Side-chain swaps in a minibinder for a bacterial DUF1203 protein

The target is a bacterial DUF1203 domain-containing protein, possibly just one domain of it.

Target sequence: MPFQIRALPFEPFAPLFALSDEELRARRAVRRVVDRTPGFPCRVSLRDAEPGETVLLVHYEHQPADSPYRAGHAIYVRAGAAEARPAVGEVPDVLRRRLLSVRAFDDTAMMLGAEVVDGNDLAPLIDRFFDDPRVAYLHLHNAKPGCYAARVDRLQPPSPGDTT

Starting minibinder: MSDRELLSLLMDAYMAFVFYKYDNPRGSDRDFLRDYLRNRRSGRKLARAFREDPELKDRMLDLMQESYYGKDPLLFGRKAGLLRER

Co-folded model of the target and the binder:
């Protein structure tokens, strides 16, 4: 099943970069200057930030739906990040190099299943999840720290003749 | 409500707005704000501030639209803390 991995847009986070450190702390956000790579994976660019770059560590509600699975987690965003647009079937290197928790959701944001997978084996697992027509999308999390990494969409919704 | 708490709530609302427009580019800005203020915990706290200062709500909506449609993504962050000041 063709799929596409989705980054976050930068614009929702951009105004946070205008805030002082004190203002960021008041909303439980932190400015960091990156001192190593890897270690600071940006959810907008889907790349690790490079030493010397500014990132924000911010709370992001990756599942805002009216569902028991409503959830958020801390994520990094690079200053001035360009939104990644992975090609169909492309798995960005930032994901391939990590152990991932993959979570499948239906169109009411109820979790249908989950698996842990080496990022190098992500694509076949996505394929298997999307064989179930109830799966509307997937969320990828970094399995060790638990934080949201990316969303996965199917490119072709089930046709009207499918069993769904 | 302190100035710091208000700034945080305003930033949360703008962030939610930009995500909303990303997913719903033809969606109504006023409908978004009405629904946000009613349905989210952060929104309900912000609604209380707007009841105490109705002009604050209008100024927030104006800044939200100026920031988003003017394509100056830093503007909301620079000015949101000044909205109680005229």
């Amino acid at each position: 099943m063709p799929f596409q991995i989705r980054a976050l847009p930068f614009e929702p986070f951009a105004p946070l970069f205008a805030l002082s450190d004190e203002e960021l702390r008041a909303r439980r956000a932190v400015r960091r200057v990156v001192d190593r790579t890897p270690g600071f994976p940006c959810r907008v660019s889907l790349r690790d930030a490079e030493p010397g770059e500014t990132v924000l560590l911010v709370h992001y509600e990756h599942q805002p739906a009216d569902s028991p699975y409503r959830a958020g987690h801390a994520i990094y965003v690079r200053a001035g990040a360009a939104e990644a647009r992975p090609a169909v079937g492309e798995v960005p290197d930032v994901l391939r190099r990590r152990l991932l928790s993959v979570r499948a959701f239906d169109d009411t944001a109820m979790m249908l299943g989950a698996e842990v997978v080496d990022g190098n084996d992500l694509a076949p697992l996505i394929d298997r999840f999307f064989d179930d027509p109830r799966v509307a999308y997937l969320h990828l999390h970094n399995a060790k720290p638990g934080c949201y990494a990316a969303r996965v969409d199917r490119l072709q919704p089930p046709s009207p003749g499918d069993t769904t | 409500m302190s100035d710091r708490e208000l700034l945080s709530l305003l930033m949360d609302a703008y962030m939610a707005f930009v995500f909303y427009k990303y997913d719903n580019p033809r969606g109504s800005d006023r409908d978004f704000l009405r629904d946000y203020l009613r349905n989210r915990r952060s929104g309900r706290k912000l609604a209380r501030a707007f009841r105490e200062d109705p002009e604050l709500k209008d100024r927030m909506l104006d800044l939200m639209q100026e920031s988003y449609y003017g394509k100056d993504p830093l503007l909301f962050g620079r000015k949101a803390g000044l909205l109680r000041e005229r």

Every structure here is computed, and every verdict on binding comes from a predicted interface score rather than a measurement.

What happens when the binder takes three swaps, Asp12 to Lys, Tyr14 to Trp and Phe76 to Leu? Asp12 forms a salt bridge with the target's Arg27, while Tyr14 rests against target Pro15 and Phe76 just brushes it. The variant scores about level with the starting design, which remains the parent sequence. Trp14 covers target Glu11, Pro12 and Pro15, but Lys12 and Leu76 find no lasting partner, and the binder shifts. Gains and losses may cancel.

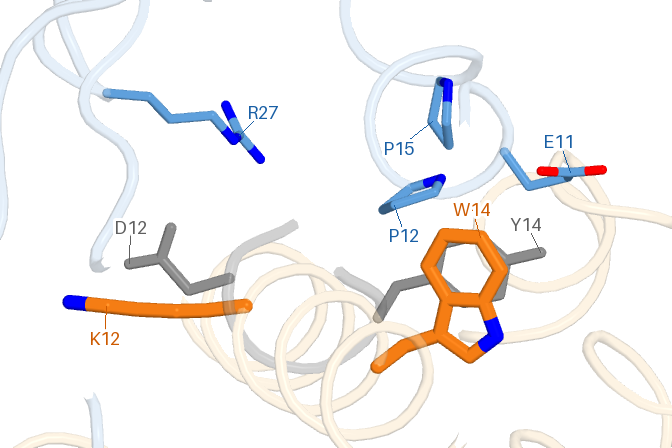
Tyr14 to Trp and Asp12 to Lys near target Glu11, Pro12, Pro15 and Arg27, with old side chains gray, new ones orange and target residues blue. In every panel, a dashed line is a polar contact in that particular model; the text goes by what most predictions agree on, which may be fewer bonds.

How does the binder fare with Leu7 to Phe, Tyr68 to Phe and Pro73 to Arg? Leu7 lies against the target's Glu23 and Pro73 against its Ala14, while Tyr68 has no regular contact. The result is a predicted loss. Phe7 moves to target Leu19, Phe68 stays unengaged, and Arg73 touches target Phe10 and Ala14 and pairs with Glu11. Even with a new salt bridge, the combination falls short.

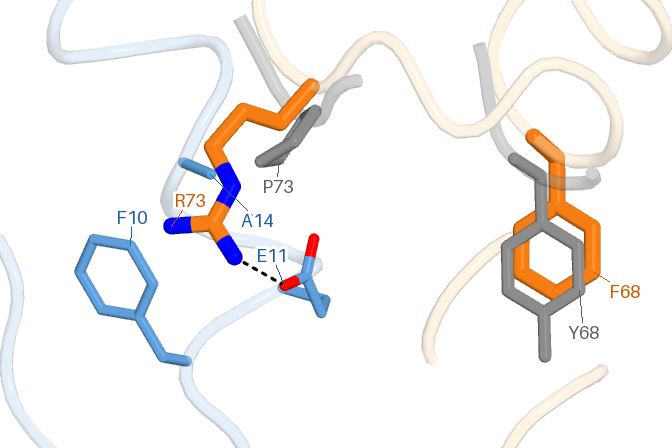
Pro73 to Arg and Tyr68 to Phe, with target Phe10, Glu11 and Ala14.

What about Leu7 to Ile, Val18 to Phe and Phe19 to Ile, all in the binder's first helix? Leu7 meets target Glu23, Val18 meets Glu11 and Pro12, and Phe19 nestles among Pro9, Pro12, Phe13 and Tyr60. This variant scores far below the parent sequence. Ile7 loses its contact, Phe18 additionally reaches Pro9, and Ile19 no longer touches Phe13. Taking a ring out of that aromatic patch may be costly, though no swap is isolated.

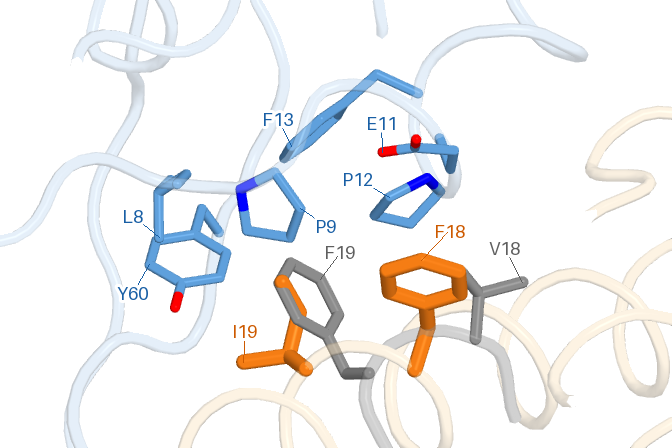
Phe19 to Ile and Val18 to Phe, with target Leu8, Pro9, Glu11, Pro12, Phe13 and Tyr60.

What does Leu7 to Phe do alone? The leucine leans on the target's Glu23. The swap brings a predicted loss, although the ring touches both Leu19 and Glu23 of the target and binder Ser8 gains a backbone hydrogen bond with target Arg27. The contacts do not explain the drop, but a rigid ring may fit here less comfortably than a smaller aliphatic chain.

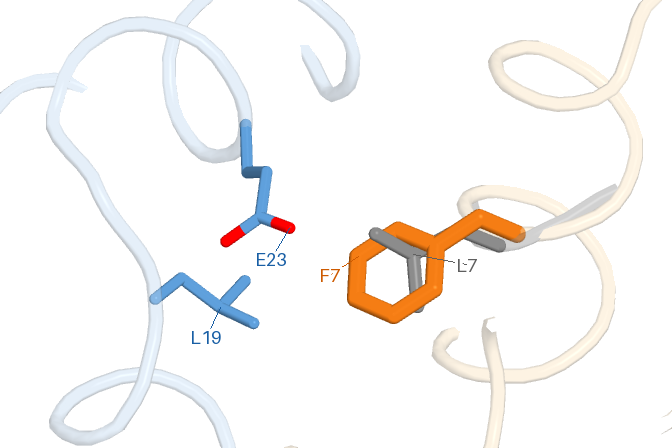
Leu7 to Phe beside target Leu19 and Glu23.

Where do Leu7 to Ala, Phe19 to Lys and Leu74 to Val lead? Leu7 touches target Glu23, Phe19 sits in the patch of Pro9, Pro12, Phe13 and Tyr60, and Leu74 covers target Phe17 and Ala18. The predicted loss is large, and the model cannot place the binder reliably. A charged lysine in a nonpolar patch is a plausible cause, though trimming both leucines could contribute.

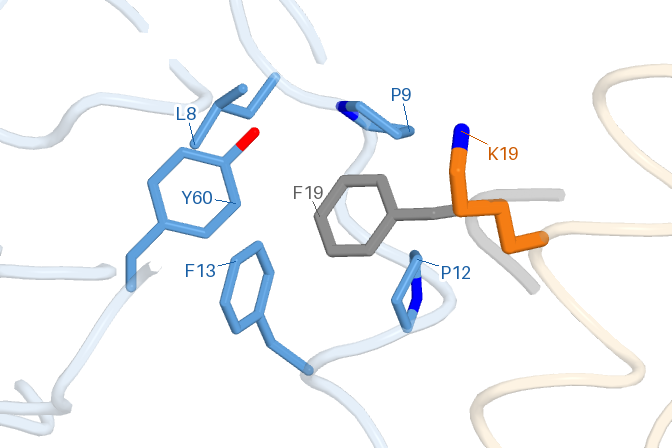
Phe19 to Lys, with target Leu8, Pro9, Pro12, Phe13 and Tyr60.

What follows from Asp12 to Leu, Tyr22 to Phe and Leu74 to Phe? Asp12 pairs with target Arg27, Tyr22 touches Pro9 and hydrogen-bonds to Glu83, and Leu74 contacts Phe17 and Ala18. The variant lands far below the parent sequence, with no trustworthy binding pose. Two swaps remove polar groups that had target partners and the third adds bulk, so any of them could be responsible.

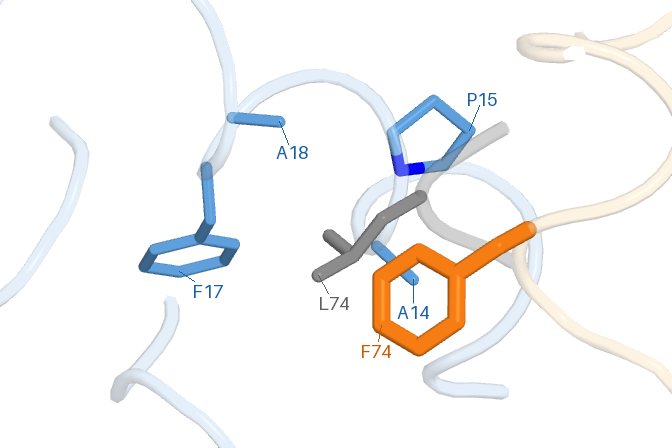
Leu74 to Phe, with target Ala14, Pro15, Phe17 and Ala18.

How does Tyr22 to Arg play out? The tyrosine rests on the target's Pro9 and offers its hydroxyl to Glu83. This is a predicted gain, and the variant becomes the parent sequence. Arg22 keeps the Pro9 contact and forms a salt bridge with Glu83, while binder Phe76 settles against target Pro15. Arginine's long stem can lie along a proline while its tip meets an acid, which apparently outweighs the like charge of target Arg85 nearby.

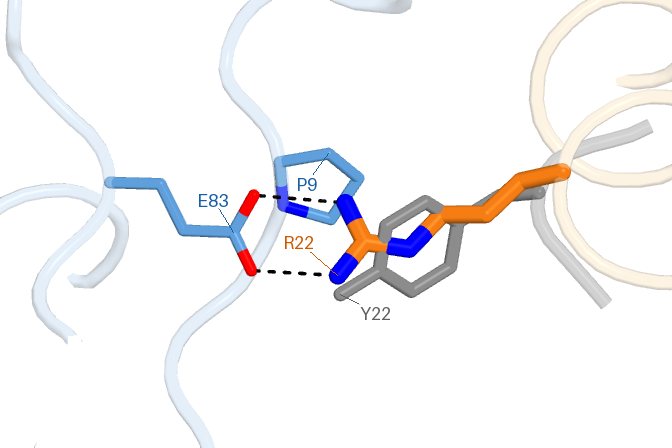
Tyr22 to Arg beside target Pro9 and Glu83.

What comes of Met11 to Val, Pro73 to Tyr and Leu74 to Ala? Met11 lies across target Pro15, Leu16 and Leu19, Pro73 now only grazes Ala14 and Pro15, and Leu74 covers Phe17 and Ala18. The variant scores above the parent sequence, so all three swaps carry forward. Tyr73 lies against target Glu11, Val11 and Ala74 make only light contact, and binder Phe76 loses its hold on Pro15. Smaller side chains may let the tyrosine settle, but the credit belongs to the set.

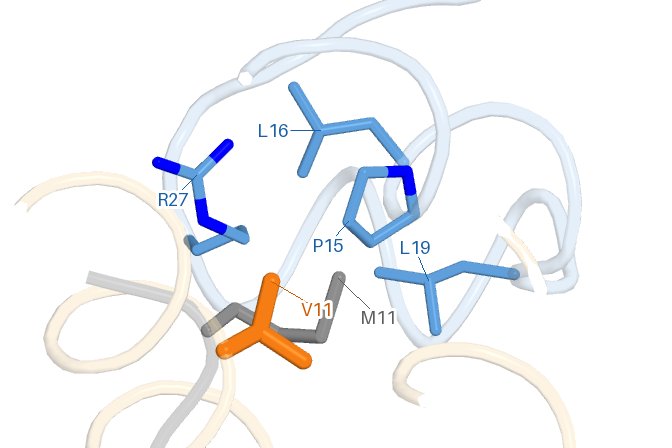
Met11 to Val, with target Pro15, Leu16, Leu19 and Arg27.

In this new setting, what does Arg22 to Tyr do? The arginine touches target Pro9 and pairs with Glu83, close to Arg85. The reversal scores below the parent sequence. Tyr22 keeps Pro9 but offers Glu83 only a neutral hydrogen bond. Arginine is preferred in both backgrounds, which supports the charge pair as the reason.

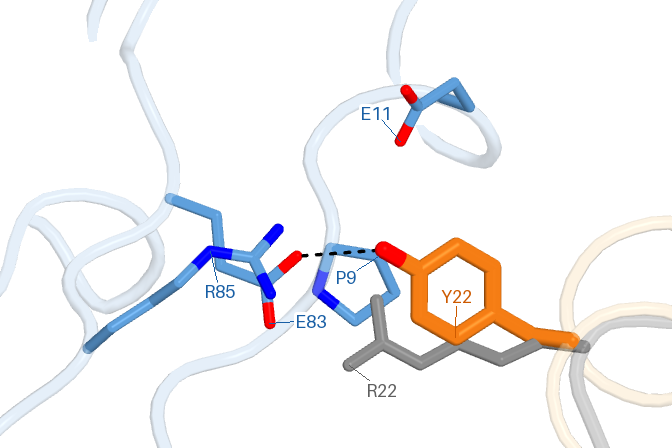
Arg22 to Tyr, with target Pro9, Glu11, Glu83 and Arg85.

What is the effect of Tyr73 to Phe, which removes just a hydroxyl? The tyrosine sits against the target's Glu11. A large predicted loss follows, and the binder's position becomes uncertain. A polar tip may suit that acidic neighbor better than a bare ring, but no hydrogen bond is evident in the parent sequence, so the contacts leave the size of the drop unexplained. Proline served here earlier, so the need may depend on the surrounding swaps.

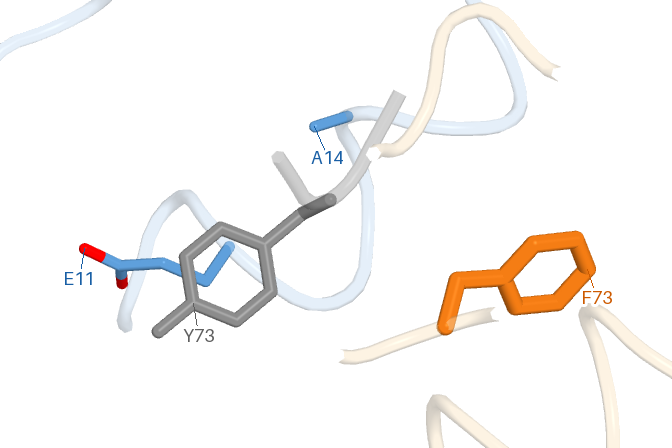
Tyr73 to Phe, with the variant laid onto the parent sequence's pose, beside target Glu11 and Ala14.

How do Arg4 to Val, Arg40 to Asn and Gly77 to Leu work out together? Arg4 touches target Glu22, Glu23 and Ala26, with a salt bridge to Glu22. Arg40 pairs with target Glu61, and Gly77 skims Pro15, Ala18 and Leu19. The variant scores far below the parent sequence and yields no dependable model of the complex. Lost charge pairs could explain this, as could a leucine crowding the space that glycine leaves open.

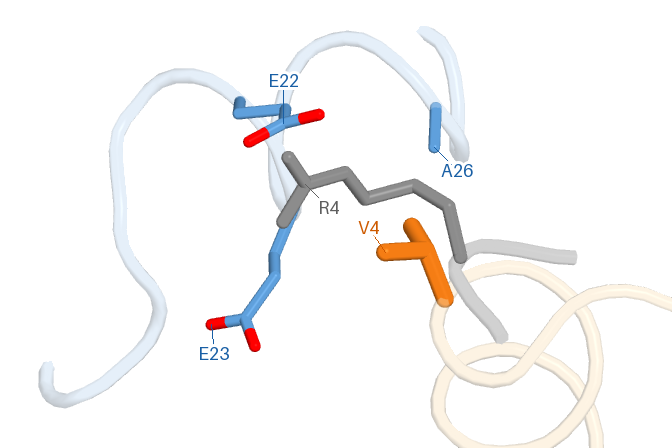
Arg4 to Val, with target Glu22, Glu23 and Ala26.

What does Leu7 to Ile do by itself? Leu7 still rests against the target's Glu23. Predicted binding is essentially unchanged, and the parent sequence stays. Ile7 keeps the same contact, suggesting that either medium-sized aliphatic chain will do. This also points toward positions 18 and 19 in the earlier variant containing Ile7, although the background has since changed.

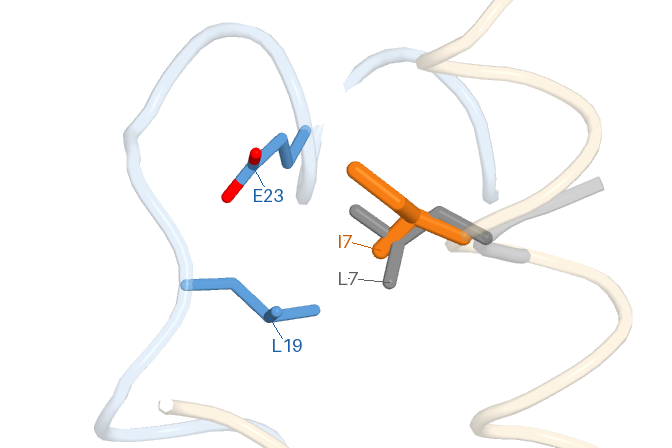
Leu7 to Ile beside target Leu19 and Glu23.

And Arg26 to Leu? This arginine sits in a binder loop and has no persistent contact with the target. The variant scores about the same and is not kept. Leu26 finds no partner either, which probably explains why exchanging a charge for a nonpolar group matters so little.

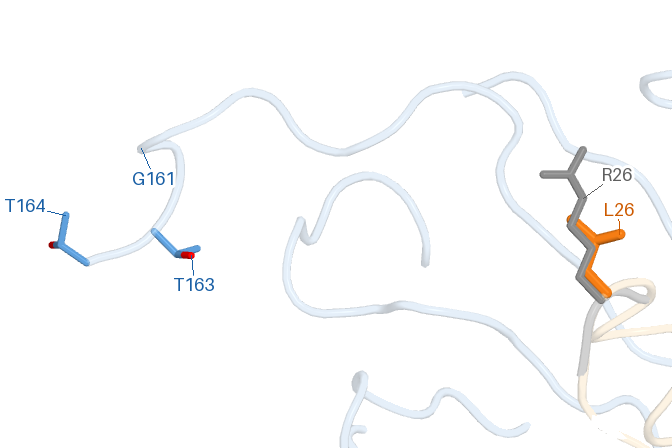
Arg26 to Leu, with target Gly161, Thr163 and Thr164.

What happens with Arg4 to His? The arginine spans target Glu22, Glu23 and Ala26 and pairs with Glu22. There is no clear predicted gain or loss, so Arg4 stays. His4 still touches Glu22 and Ala26 but gives up Glu23 and the salt bridge. That charge pair seems dispensable, at least when a polar ring keeps some of the contact.

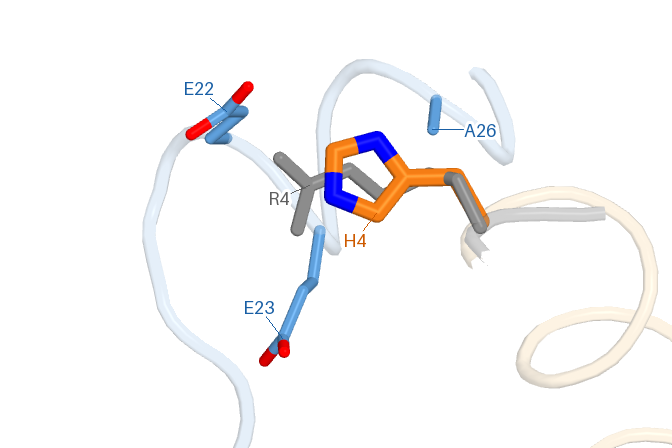
Arg4 to His, with target Glu22, Glu23 and Ala26.

How do Tyr14 to Met, Met15 to Phe and Arg22 to Tyr combine? Tyr14 covers target Pro15, Met15 fits against Pro12, Phe13 and Leu16, and Arg22 meets Pro9 and Glu83. They produce a large predicted loss, with no convincing placement of the binder. Tyr22 alone costs less, so the other swaps probably add to the damage, perhaps by removing a ring from the proline or stiffening a side chain that needs to bend.

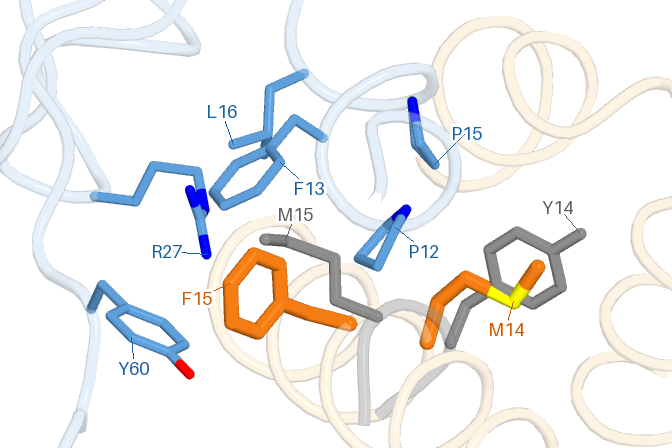
Met15 to Phe and Tyr14 to Met, with target Pro12, Phe13, Pro15, Leu16, Arg27 and Tyr60.

What about Leu7 to Ile, Met15 to Phe and Phe19 to Trp? Leu7 touches target Glu23, Met15 touches Pro12, Phe13 and Leu16, and Phe19 touches Pro9, Pro12, Phe13 and Tyr60. The score falls far below that of the parent sequence. Ile7 only grazes the target, Phe15 trades Leu16 for Tyr60, and Trp19 trades Phe13 for Leu8. Binder Arg40 also loses its salt bridge with target Glu61. Since Ile7 alone is neutral, the two larger side chains probably overfill their shared patch.

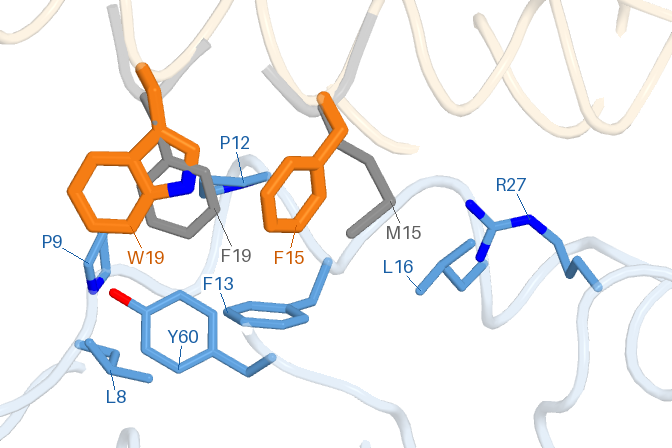
Phe19 to Trp and Met15 to Phe, with target Leu8, Pro9, Pro12, Phe13, Leu16, Arg27 and Tyr60.

The best design overall carries Met11 to Val, Tyr22 to Arg, Pro73 to Tyr and Leu74 to Ala. It scores far above the start, and its interface is predicted with confidence.

Final minibinder: MSDRELLSLLVDAYMAFVFYKRDNPRGSDRDFLRDYLRNRRSGRKLARAFREDPELKDRMLDLMQESYYGKDYALFGRKAGLLRER

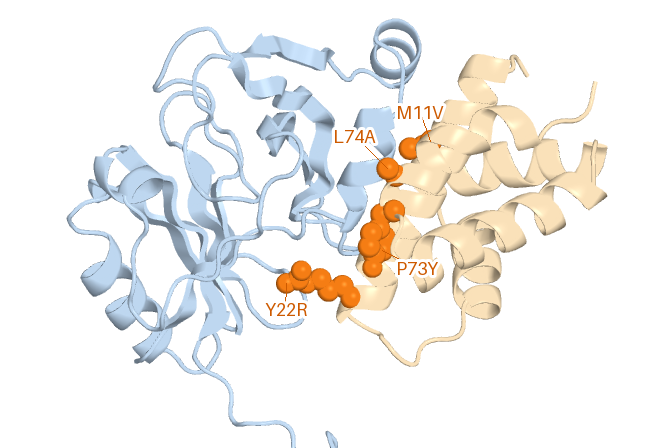
The final complex, with the target pale blue, the binder pale orange and side chains that differ from the start as orange spheres.

The predictions favor a binder whose first helix covers the target's nonpolar patch of Pro9, Pro12, Phe13, Pro15, Leu16 and Tyr60. Binder Met15 and Phe19 form the center, with aromatic Tyr14 and compact Val18 alongside. Every variant altering position 15, 18 or 19 scores far lower, though always with other swaps present. Position 7 suits leucine or isoleucine, and small residues at 11 and 74 work in combination with Tyr73.

Around that patch, the clearest predicted preferences are arginine at binder position 22, facing target Glu83, and tyrosine with its hydroxyl at 73, beside target Glu11. The salt bridges from binder Asp12 to target Arg27 and from binder Arg40 to target Glu61 persist, but neither is tested alone, while positions 4 and 26 allow some freedom. The predictions argue against phenylalanine at 7 or 73 and, less directly, against extra bulk or charge in the central patch.